The target was a DUF6123 family protein from the Bacillaceae, and the sequence used may represent a single domain of it. The binding site was a largely helical surface that combined aromatic and aliphatic side chains with polar ones. The binder was a nanobody, numbered here sequentially along its chain rather than by an antibody convention. All structures and changes in binding were computed, and none was checked by measurement.

Target sequence: MHIDSTGNYIEFLSSKGIHLTENHIAFIYFGKKYTDSEEEVVNVAIETTLKVQVKFEGSYYIALLEAMKQAGVENYFEAKRFVQKNRIVPKTLHREKQPQNSI

Starting nanobody: QVQLQESGGGLVQSGGSLRLSCAASRNSFVFSEMGWYRQAPGNQRELVASIKFLGAANYVDSVKGRFTISRDIAENTVYLQMNSLNPEDTAVYYCKGSAWEGPVKVDYWGKGTQVTVSS

In silico complex, binder last:
């Protein structure tokens, strides 16, 4: 079972200690509208961005949404399969890519 | 701010091969599209090849079958494999990336790398 709503997914992340800023949330919905993406697809894009970048990186998020839209991805399972097919892997747990404020 | 840095240019004989690389200064910054352009003296800069994030490559007809563009998303790097080079391929090759900065799409250019193909 997966979370269908983007709003509920953002609250779920908060409950796990992942707090997106107001600017991140605004950009999430900008990208959704720009690509005309379903909420389930948006949620996979958020999840993947956090896993790969260790933080919310808007450029990755929207690039991934664009790629999924071009591939005709319309739901959660298609989005997960797209990520797996393109061999998108999380960054290693070690990198201090979460810098002070240098990135 | 992200910066693009090309490498791999040089002098090569006709029929030879070169591989160009272009790395972004930050691995977490992602371009929706990256590409290679070239400019010979006296000419306008022209597209050679482009590739979208997790998407298809596009090539100008004169390089189809000889050049291959690819990306390494994890290393935030784009490559151009150039085979069967001829003197007409001589130019400065520029890396370009297009990325979102908020709701605005911005283009970034590298400084260029010289490719010279001798007879």
């Amino acid at each position: 079972m997966h979370i269908d709503s983007t709003g509920n997914y953002i609250e779920f992340l908060s409950s796990k200690g992942i707090h997106l800023t107001e600017n991140h949330i605004a950009f999430i919905y900008f990208g959704k509208k720009y690509t005309d993406s379903e909420e389930e697809v948006v949620n996979v894009a958020i999840e993947t961005t956090l896993k790969v970048q260790v933080k919310f990186e808007g450029s990755y998020y929207i690039a991934l949404l664009e790629a999924m839209k071009q591939a005709g991805v319309e739901n959660y399972f298609e989005a997960k399969r797209f990520v797996q097919k393109n061999r998108i892997v999380p960054k290693t747990l070690h990198r201090e890519k979460q810098p002070q404020n240098s990135i | 701010q992200v910066q693009l840095q090309e490498s791999g240019g040089g002098l090569v004989q006709s029929g030879g091969s070169l591989r160009l690389s272009c790395a972004a200064s930050r691995n977490s910054f992602v371009f929706s599209e990256m590409g290679w352009y070239r400019q010979a003296p006296g000419n306008q800069r022209e597209l050679v090849a482009s590739i979208k994030f997790l998407g298809a490559a596009n090539y100008v007809d004169s390089v189809k079958g000889r050049f291959t563009i690819s990306r390494d998303i994890a290393e935030n790097t784009v490559y151009l494999q150039m085979n069967s080079l001829n003197p007409e391929d001589t130019a400065v090759y520029y890396c370009k990336g297009s990325a979102w900065e908020g709701p605005v799409k911005v283009d970034y250019w590298g400084k260029g790398t010289q490719v010279t193909v001798s007879s």

In the starting model, the nanobody used all three complementarity-determining regions (CDRs). CDR1 met target Ser59 and Tyr60, CDR2 covered a patch running from Tyr60 and Leu64 to Phe82 and Ile88, and CDR3 lay against Phe30, Tyr34 and Ile62. Each mutant was compared with the parent, meaning the best design up to that point.

The first substitution was V30M, in CDR1. Binder Val30 rested against target Ser59 and Tyr60, and its backbone formed a hydrogen bond to Ser59. The mutant was predicted to bind about as well as the parent, which was retained. Methionine made the same contacts. A backbone hydrogen bond needs no particular side chain, and the extra length apparently added nothing useful.

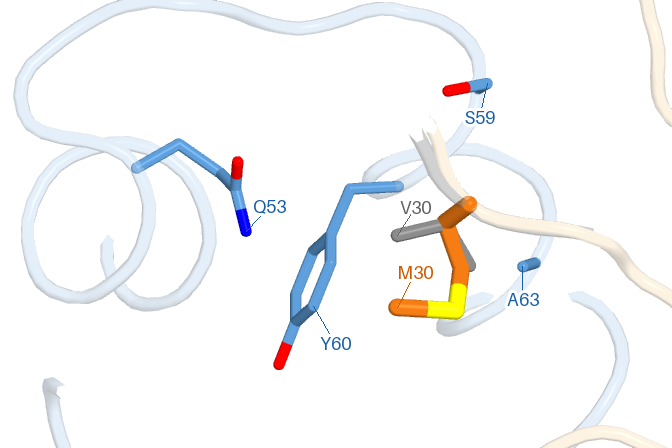
V30M beside target Gln53, Ser59, Tyr60 and Ala63, with the old side chain in gray, the new one in orange and target residues in blue. Dashes in these pictures mark polar contacts in a single prediction; the discussion ignores those that don't recur across predictions.

G102L placed a branched hydrocarbon side chain in CDR3, where binder Gly102 only grazed target Phe27. Predicted affinity fell sharply, and the substitution was discarded. The mutant could not be positioned reliably on the target. Glycine takes little room and allows backbone angles that other residues resist, so leucine may have crowded the interface or distorted the loop.

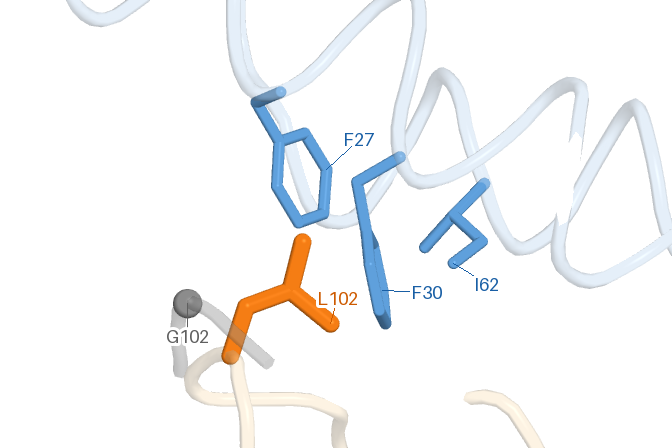
G102L overlaid on the parent's pose, with target Phe27, Phe30 and Ile62.

F29T exchanged an aromatic ring in CDR1 for a small polar group. Binder Phe29 had made only marginal contact with target Ser59. The mutant showed improved binding in the calculation and became the parent. Thr29 touched Ser59 just as lightly, so the contacts did not explain the gain.

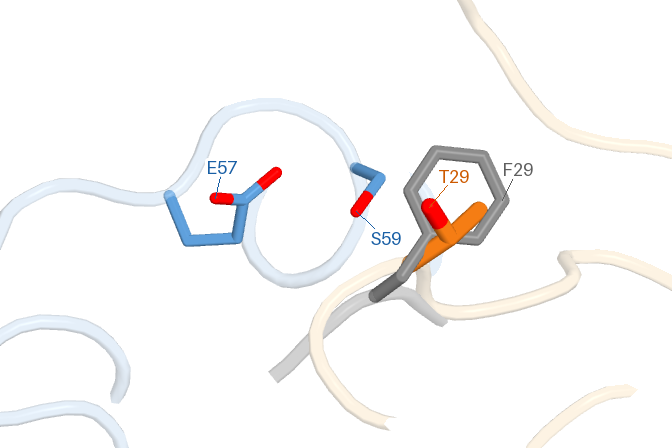
F29T with target Glu57 and Ser59.

G102F introduced an aromatic ring at binder Gly102, which lay at the edge of contact with target Phe27. The substitution was expected to leave the nanobody far less able to bind, and it was dropped. No dependable pose emerged. Two phenyl rings can associate favorably, but only if there is room and the backbone can bring them together, which may not have been the case here.

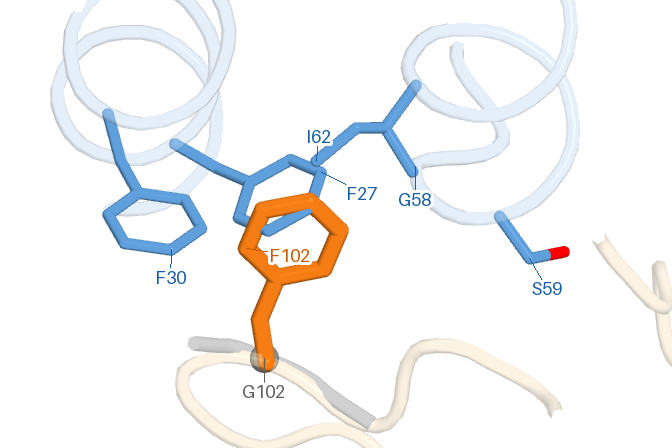
G102F overlaid on the parent's pose, with target Phe27, Phe30, Gly58, Ser59 and Ile62.

S32V removed the hydroxyl of binder Ser32, a CDR1 residue hydrogen-bonded to target Glu66. The mutant was predicted to bind less well and was not kept. Val32 settled against target Ala63 and the nanobody shifted, so that the backbone hydrogen bond to target Ser59 came from binder Trp100 instead of Val30. A small hydrophobic contact was probably poor compensation for taking a hydrogen-bond donor away from a carboxylate.

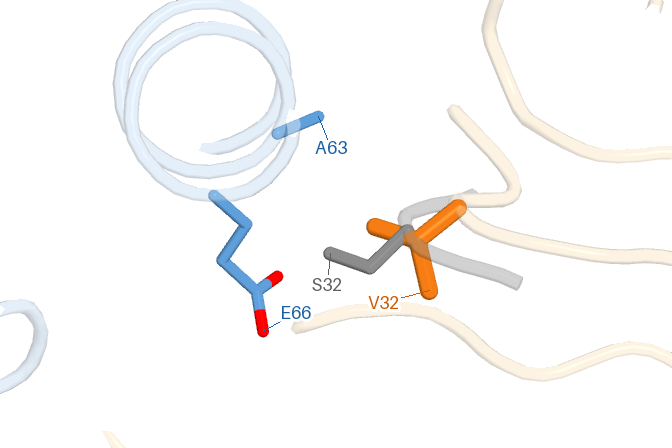
S32V with target Ala63 and Glu66.

G102Q put a flexible, polar side chain in place of binder Gly102, with its faint contact to target Phe27. Computed affinity decreased greatly, and the parent stood. Gln102 did lie against Phe27, but the binding pose moved. Since polar and hydrophobic replacements had both fared badly, the likelier difficulty was bulk or backbone geometry.

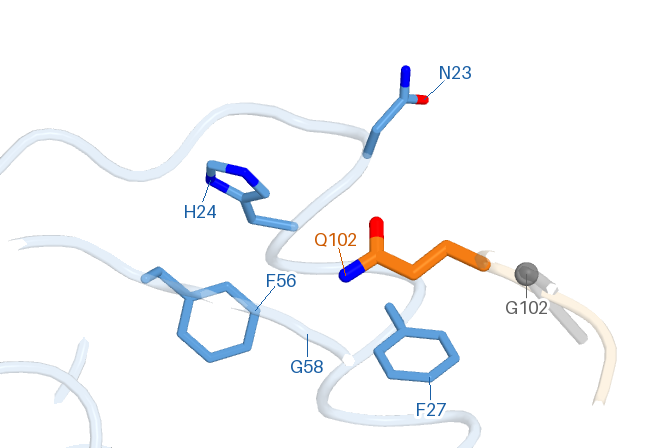
G102Q with target Asn23, His24, Phe27, Phe56 and Gly58.

L54G deleted the side chain of binder Leu54, in CDR2, which in this parent contacted target Phe82 and Asn86. The mutant showed greatly reduced binding in the model and was rejected. Its position on the target was uncertain. Glycine would leave the nonpolar face of Phe82 uncovered and make the loop more flexible, either of which could account for the result.

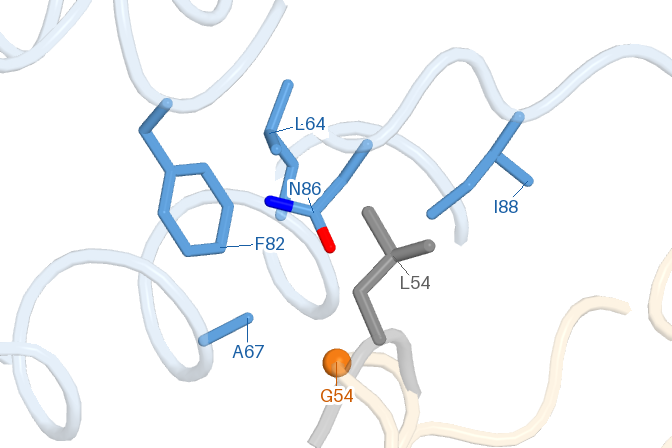
L54G with target Leu64, Ala67, Phe82, Asn86 and Ile88.

K52R changed one basic residue for another in CDR2, where binder Lys52 scarcely reached target Gln70. The substitution was predicted to leave the nanobody better able to bind, and the new parent was F29T+K52R. Arg52 lay against Gln70 and formed a hydrogen bond with it, while binder Trp100 gained a hydrogen bond to target Glu66. Arginine reaches farther than lysine and spreads its donors over a flat guanidinium group, which plausibly suited the glutamine amide.

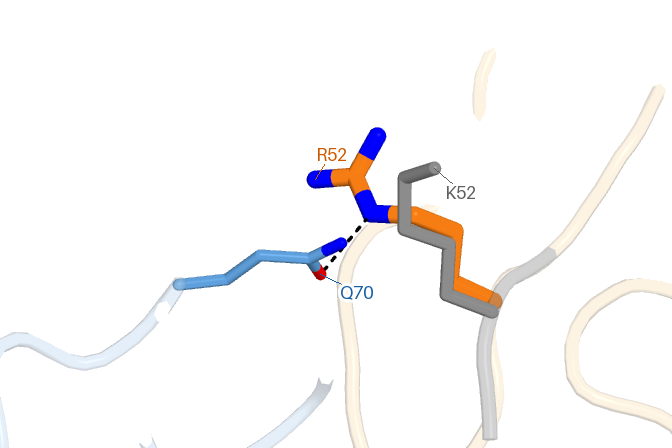
K52R with target Gln70.

L54F enlarged binder Leu54, which now contacted target Phe82, Asn86 and Ile88. According to the prediction, the mutant bound far more weakly, so leucine stayed. Phe54 kept those neighbors and added target Leu64 and Ala67, but the nanobody was displaced. The rigid ring may have been accommodated at the expense of fit elsewhere, and a wider set of contacts need not mean a better interface.

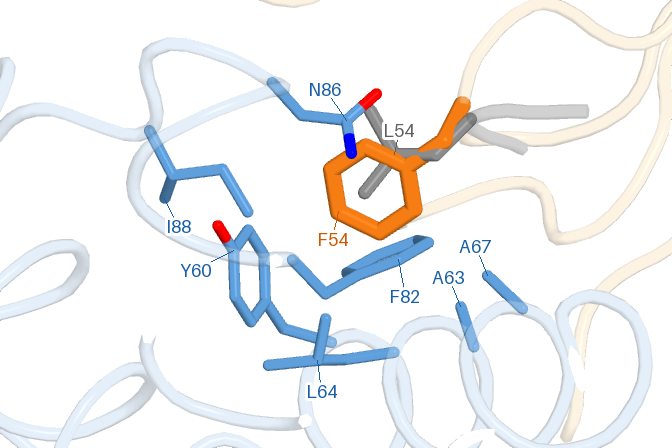
L54F with target Tyr60, Ala63, Leu64, Ala67, Phe82, Asn86 and Ile88.

A56H altered binder Ala56, a CDR2 residue with no consistent target contact. Predicted affinity stayed about the same, and the parent was unchanged. His56 found no steady partner either, although the pose shifted and binder Arg52 lost its hold on target Gln70. The contacts did not reveal why that loss cost so little, a reason for caution in crediting any one hydrogen bond.

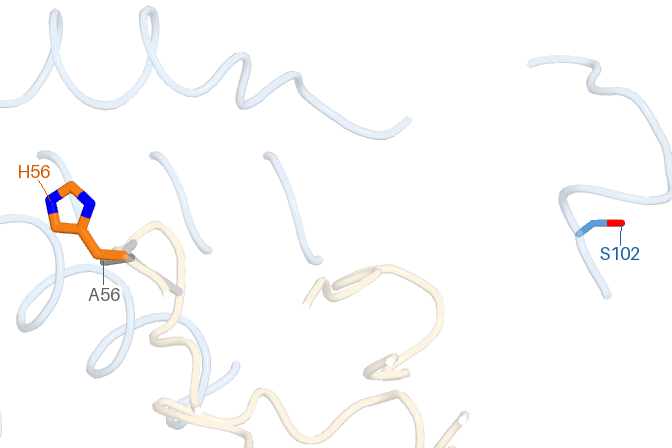
A56H with target Ser102.

V30T replaced a methyl group with a hydroxyl at binder Val30, which lay against target Ser59 and Tyr60 and bonded to Ser59 through its backbone. The mutant showed stronger predicted binding, making F29T+V30T+K52R the parent. Thr30 kept the same contacts and formed no new hydrogen bond, so the cause was not evident. Threonine preserves the branched shape of valine, and its mixed polar and nonpolar surface may have better matched a site made of serine and tyrosine.

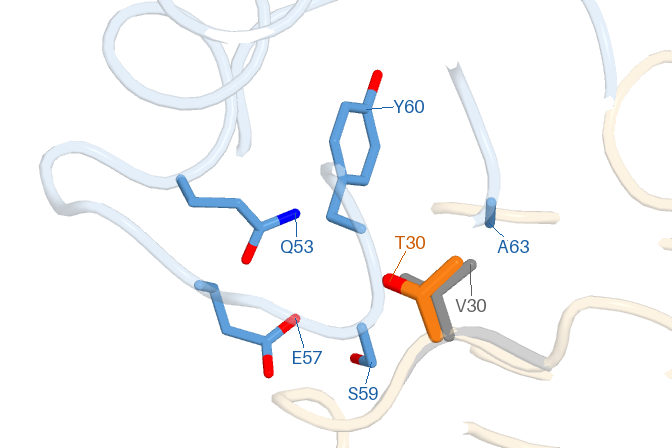
V30T with target Gln53, Glu57, Ser59, Tyr60 and Ala63.

G102S added a small side chain to binder Gly102, still only brushing target Phe27. The nanobody was expected to be less able to bind, and glycine was retained. Ser102 had the same slight contact with Phe27. The penalty was milder than with leucine, phenylalanine or glutamine, consistent with a tight space or a glycine-dependent turn that tolerated even serine poorly.

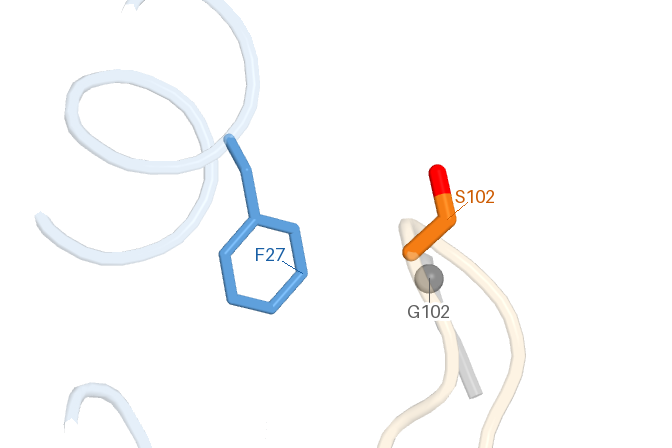
G102S with target Phe27.

W100F reduced the size of an aromatic residue in CDR3. Binder Trp100 lay against target Phe30, Tyr34 and Ile62 and was hydrogen-bonded to Glu66. The mutant was predicted to bind about equally well and did not replace the parent. In a shifted pose, Phe100 preserved the hydrophobic contacts but, lacking the indole NH, lost the hydrogen bond. This suggested that covering the nonpolar patch mattered more than bonding to Glu66 from this position.

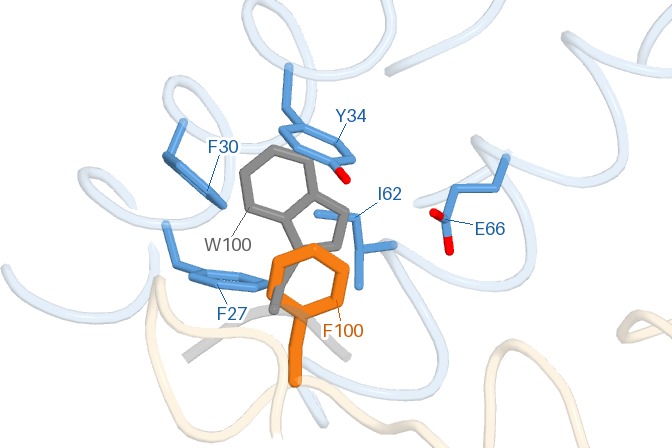
W100F with target Phe27, Phe30, Tyr34, Ile62 and Glu66.

T30N introduced an amide at binder Thr30, which contacted target Ser59 and Tyr60 and made the backbone hydrogen bond to Ser59. Predicted affinity dropped steeply, and threonine was kept. Asn30 retained those interactions and added side-chain hydrogen bonds to target Glu57 and Ser59, so the contacts alone did not explain the decline. Valine, methionine and threonine all offer a methyl group that asparagine lacks, and the new bonds may not have repaid the cost of stripping water from the amide.

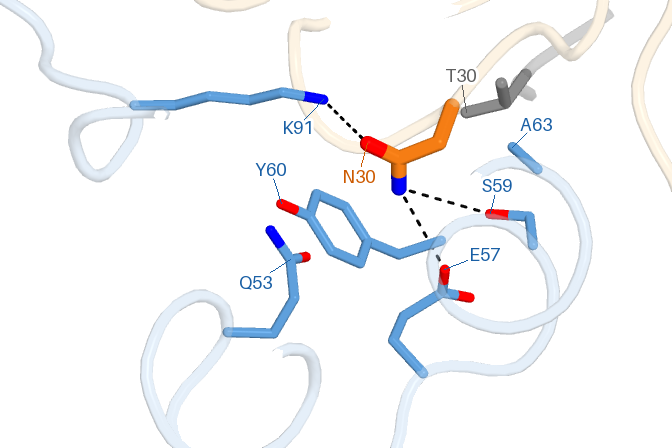
T30N with target Gln53, Glu57, Ser59, Tyr60, Ala63 and Lys91.

L54Y placed a phenol ring where binder Leu54 met target Phe82, Asn86 and Ile88. The mutant showed reduced binding in the calculation and was set aside. The nanobody adopted a different pose, with Tyr54 against target Ser15, so the result described another arrangement altogether. Together with the glycine and phenylalanine mutants, it suggested that the original patch suited a medium-sized aliphatic side chain.

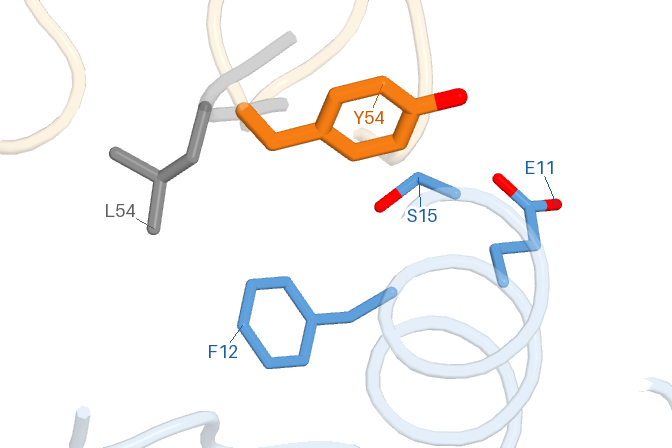
L54Y with target Glu11, Phe12 and Ser15, the parent being overlaid on the mutant's pose.

F53M exchanged a ring for a flexible chain in CDR2, where binder Phe53 sat against target Tyr60, Ala63 and Leu64. The substitution was predicted to leave the nanobody much less able to bind and was not adopted. The calculation gave no trustworthy placement. Methionine is hydrophobic and of comparable size, so the loss may have reflected a need for a flat, rigid surface.

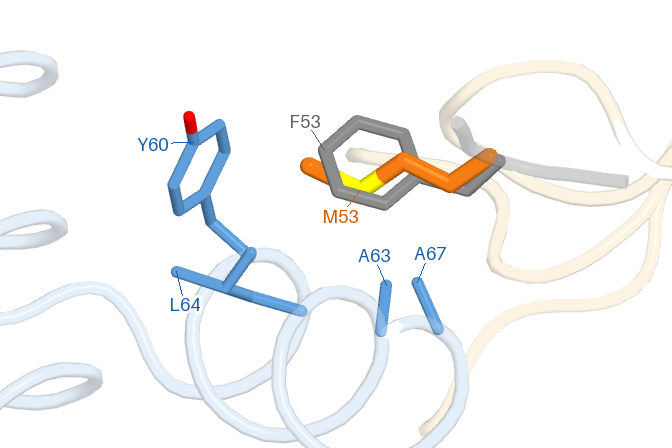
F53M with target Tyr60, Ala63, Leu64 and Ala67.

F53L put a branched aliphatic group at the same site, in place of the binder ring that contacted target Tyr60, Ala63 and Leu64. The mutant was computed to bind far worse, and Phe53 remained. Again the pose was unresolved. Leucine is shorter and nonplanar, and its result supported the inference that hydrophobicity alone was insufficient here.

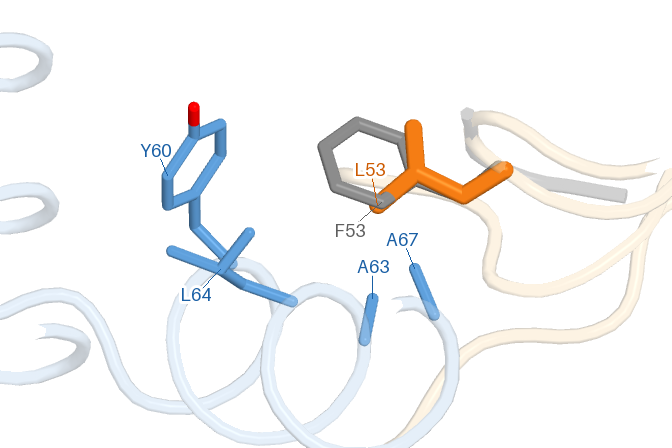
F53L with target Tyr60, Ala63, Leu64 and Ala67.

F53Y kept the ring of binder Phe53, which faced target Tyr60, Ala63 and Leu64, and added a hydroxyl at its tip. Expected affinity decreased sharply, leaving the parent in place. This mutant also lacked a reliable pose. The hydroxyl may have clashed or been buried without a partner, implying that the site required a ring that was also compact and wholly nonpolar.

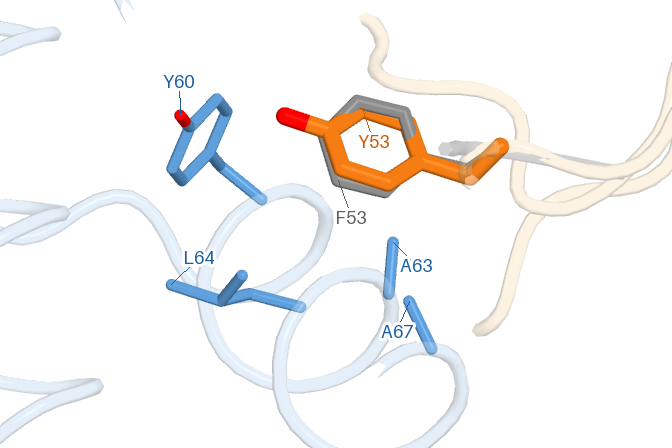
F53Y overlaid on the parent's pose, with target Tyr60, Ala63, Leu64 and Ala67.

S32M substituted a long nonpolar side chain for binder Ser32, the hydrogen-bond partner of target Glu66. The mutant showed weaker predicted binding and was not carried forward. Met32 only skimmed target Ala63 and Glu66, and the pose shifted. Glu66 also lost its hydrogen bond with binder Trp100 and its salt bridge with binder Lys105. As with valine, a larger side chain unable to donate a hydrogen bond seemed ill suited to the surroundings of this carboxylate.

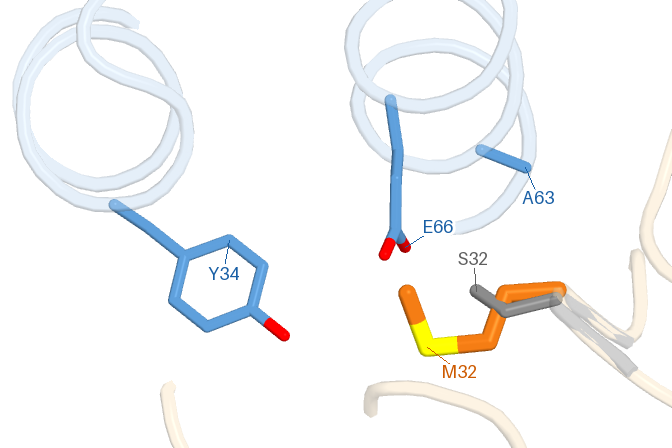
S32M with target Tyr34, Ala63 and Glu66.

The best design overall was F29T+V30T+K52R. It was predicted to bind far better than the starting nanobody, and its interface was modelled with confidence.

Final nanobody: QVQLQESGGGLVQSGGSLRLSCAASRNSTTFSEMGWYRQAPGNQRELVASIRFLGAANYVDSVKGRFTISRDIAENTVYLQMNSLNPEDTAVYYCKGSAWEGPVKVDYWGKGTQVTVSS

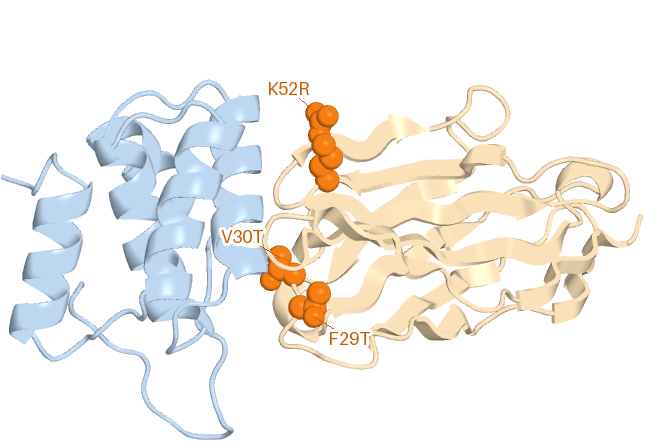
The final complex, with the target in pale blue, the nanobody in pale orange and the side chains changed by F29T+V30T+K52R as orange spheres.

For this target, the predictions favored closely fitted hydrophobic contacts. Binder position 53 called for phenylalanine against target Tyr60, Ala63 and Leu64, and position 54 for leucine against Phe82, Asn86 and Ile88. The target patch of Phe30, Tyr34 and Ile62 was more accommodating, accepting either tryptophan or phenylalanine at binder position 100. Binder Pro103 also covered target Phe30, although it was never varied.

Around these patches, the predictions favored serine at binder position 32 to meet target Glu66, arginine at 52 to reach Gln70, and threonine at 30 beside Ser59 and Tyr60. Threonine was also preferred to phenylalanine at binder position 29, for no evident reason. The salt bridge from binder Lys105 to target Glu66 and the backbone hydrogen bond from binder Asn27 to target Lys91 completed the modelled interface, but neither binder residue was tested.

The predictions argued against replacing binder Gly102, altering Phe53 even conservatively, or putting glycine or an aromatic ring at 54, a hydrophobic side chain at 32 or asparagine at 30. Extra contacts were a poor guide by themselves, and the favored substitutions were those that refined the edges of the interface while leaving its hydrophobic contacts in place.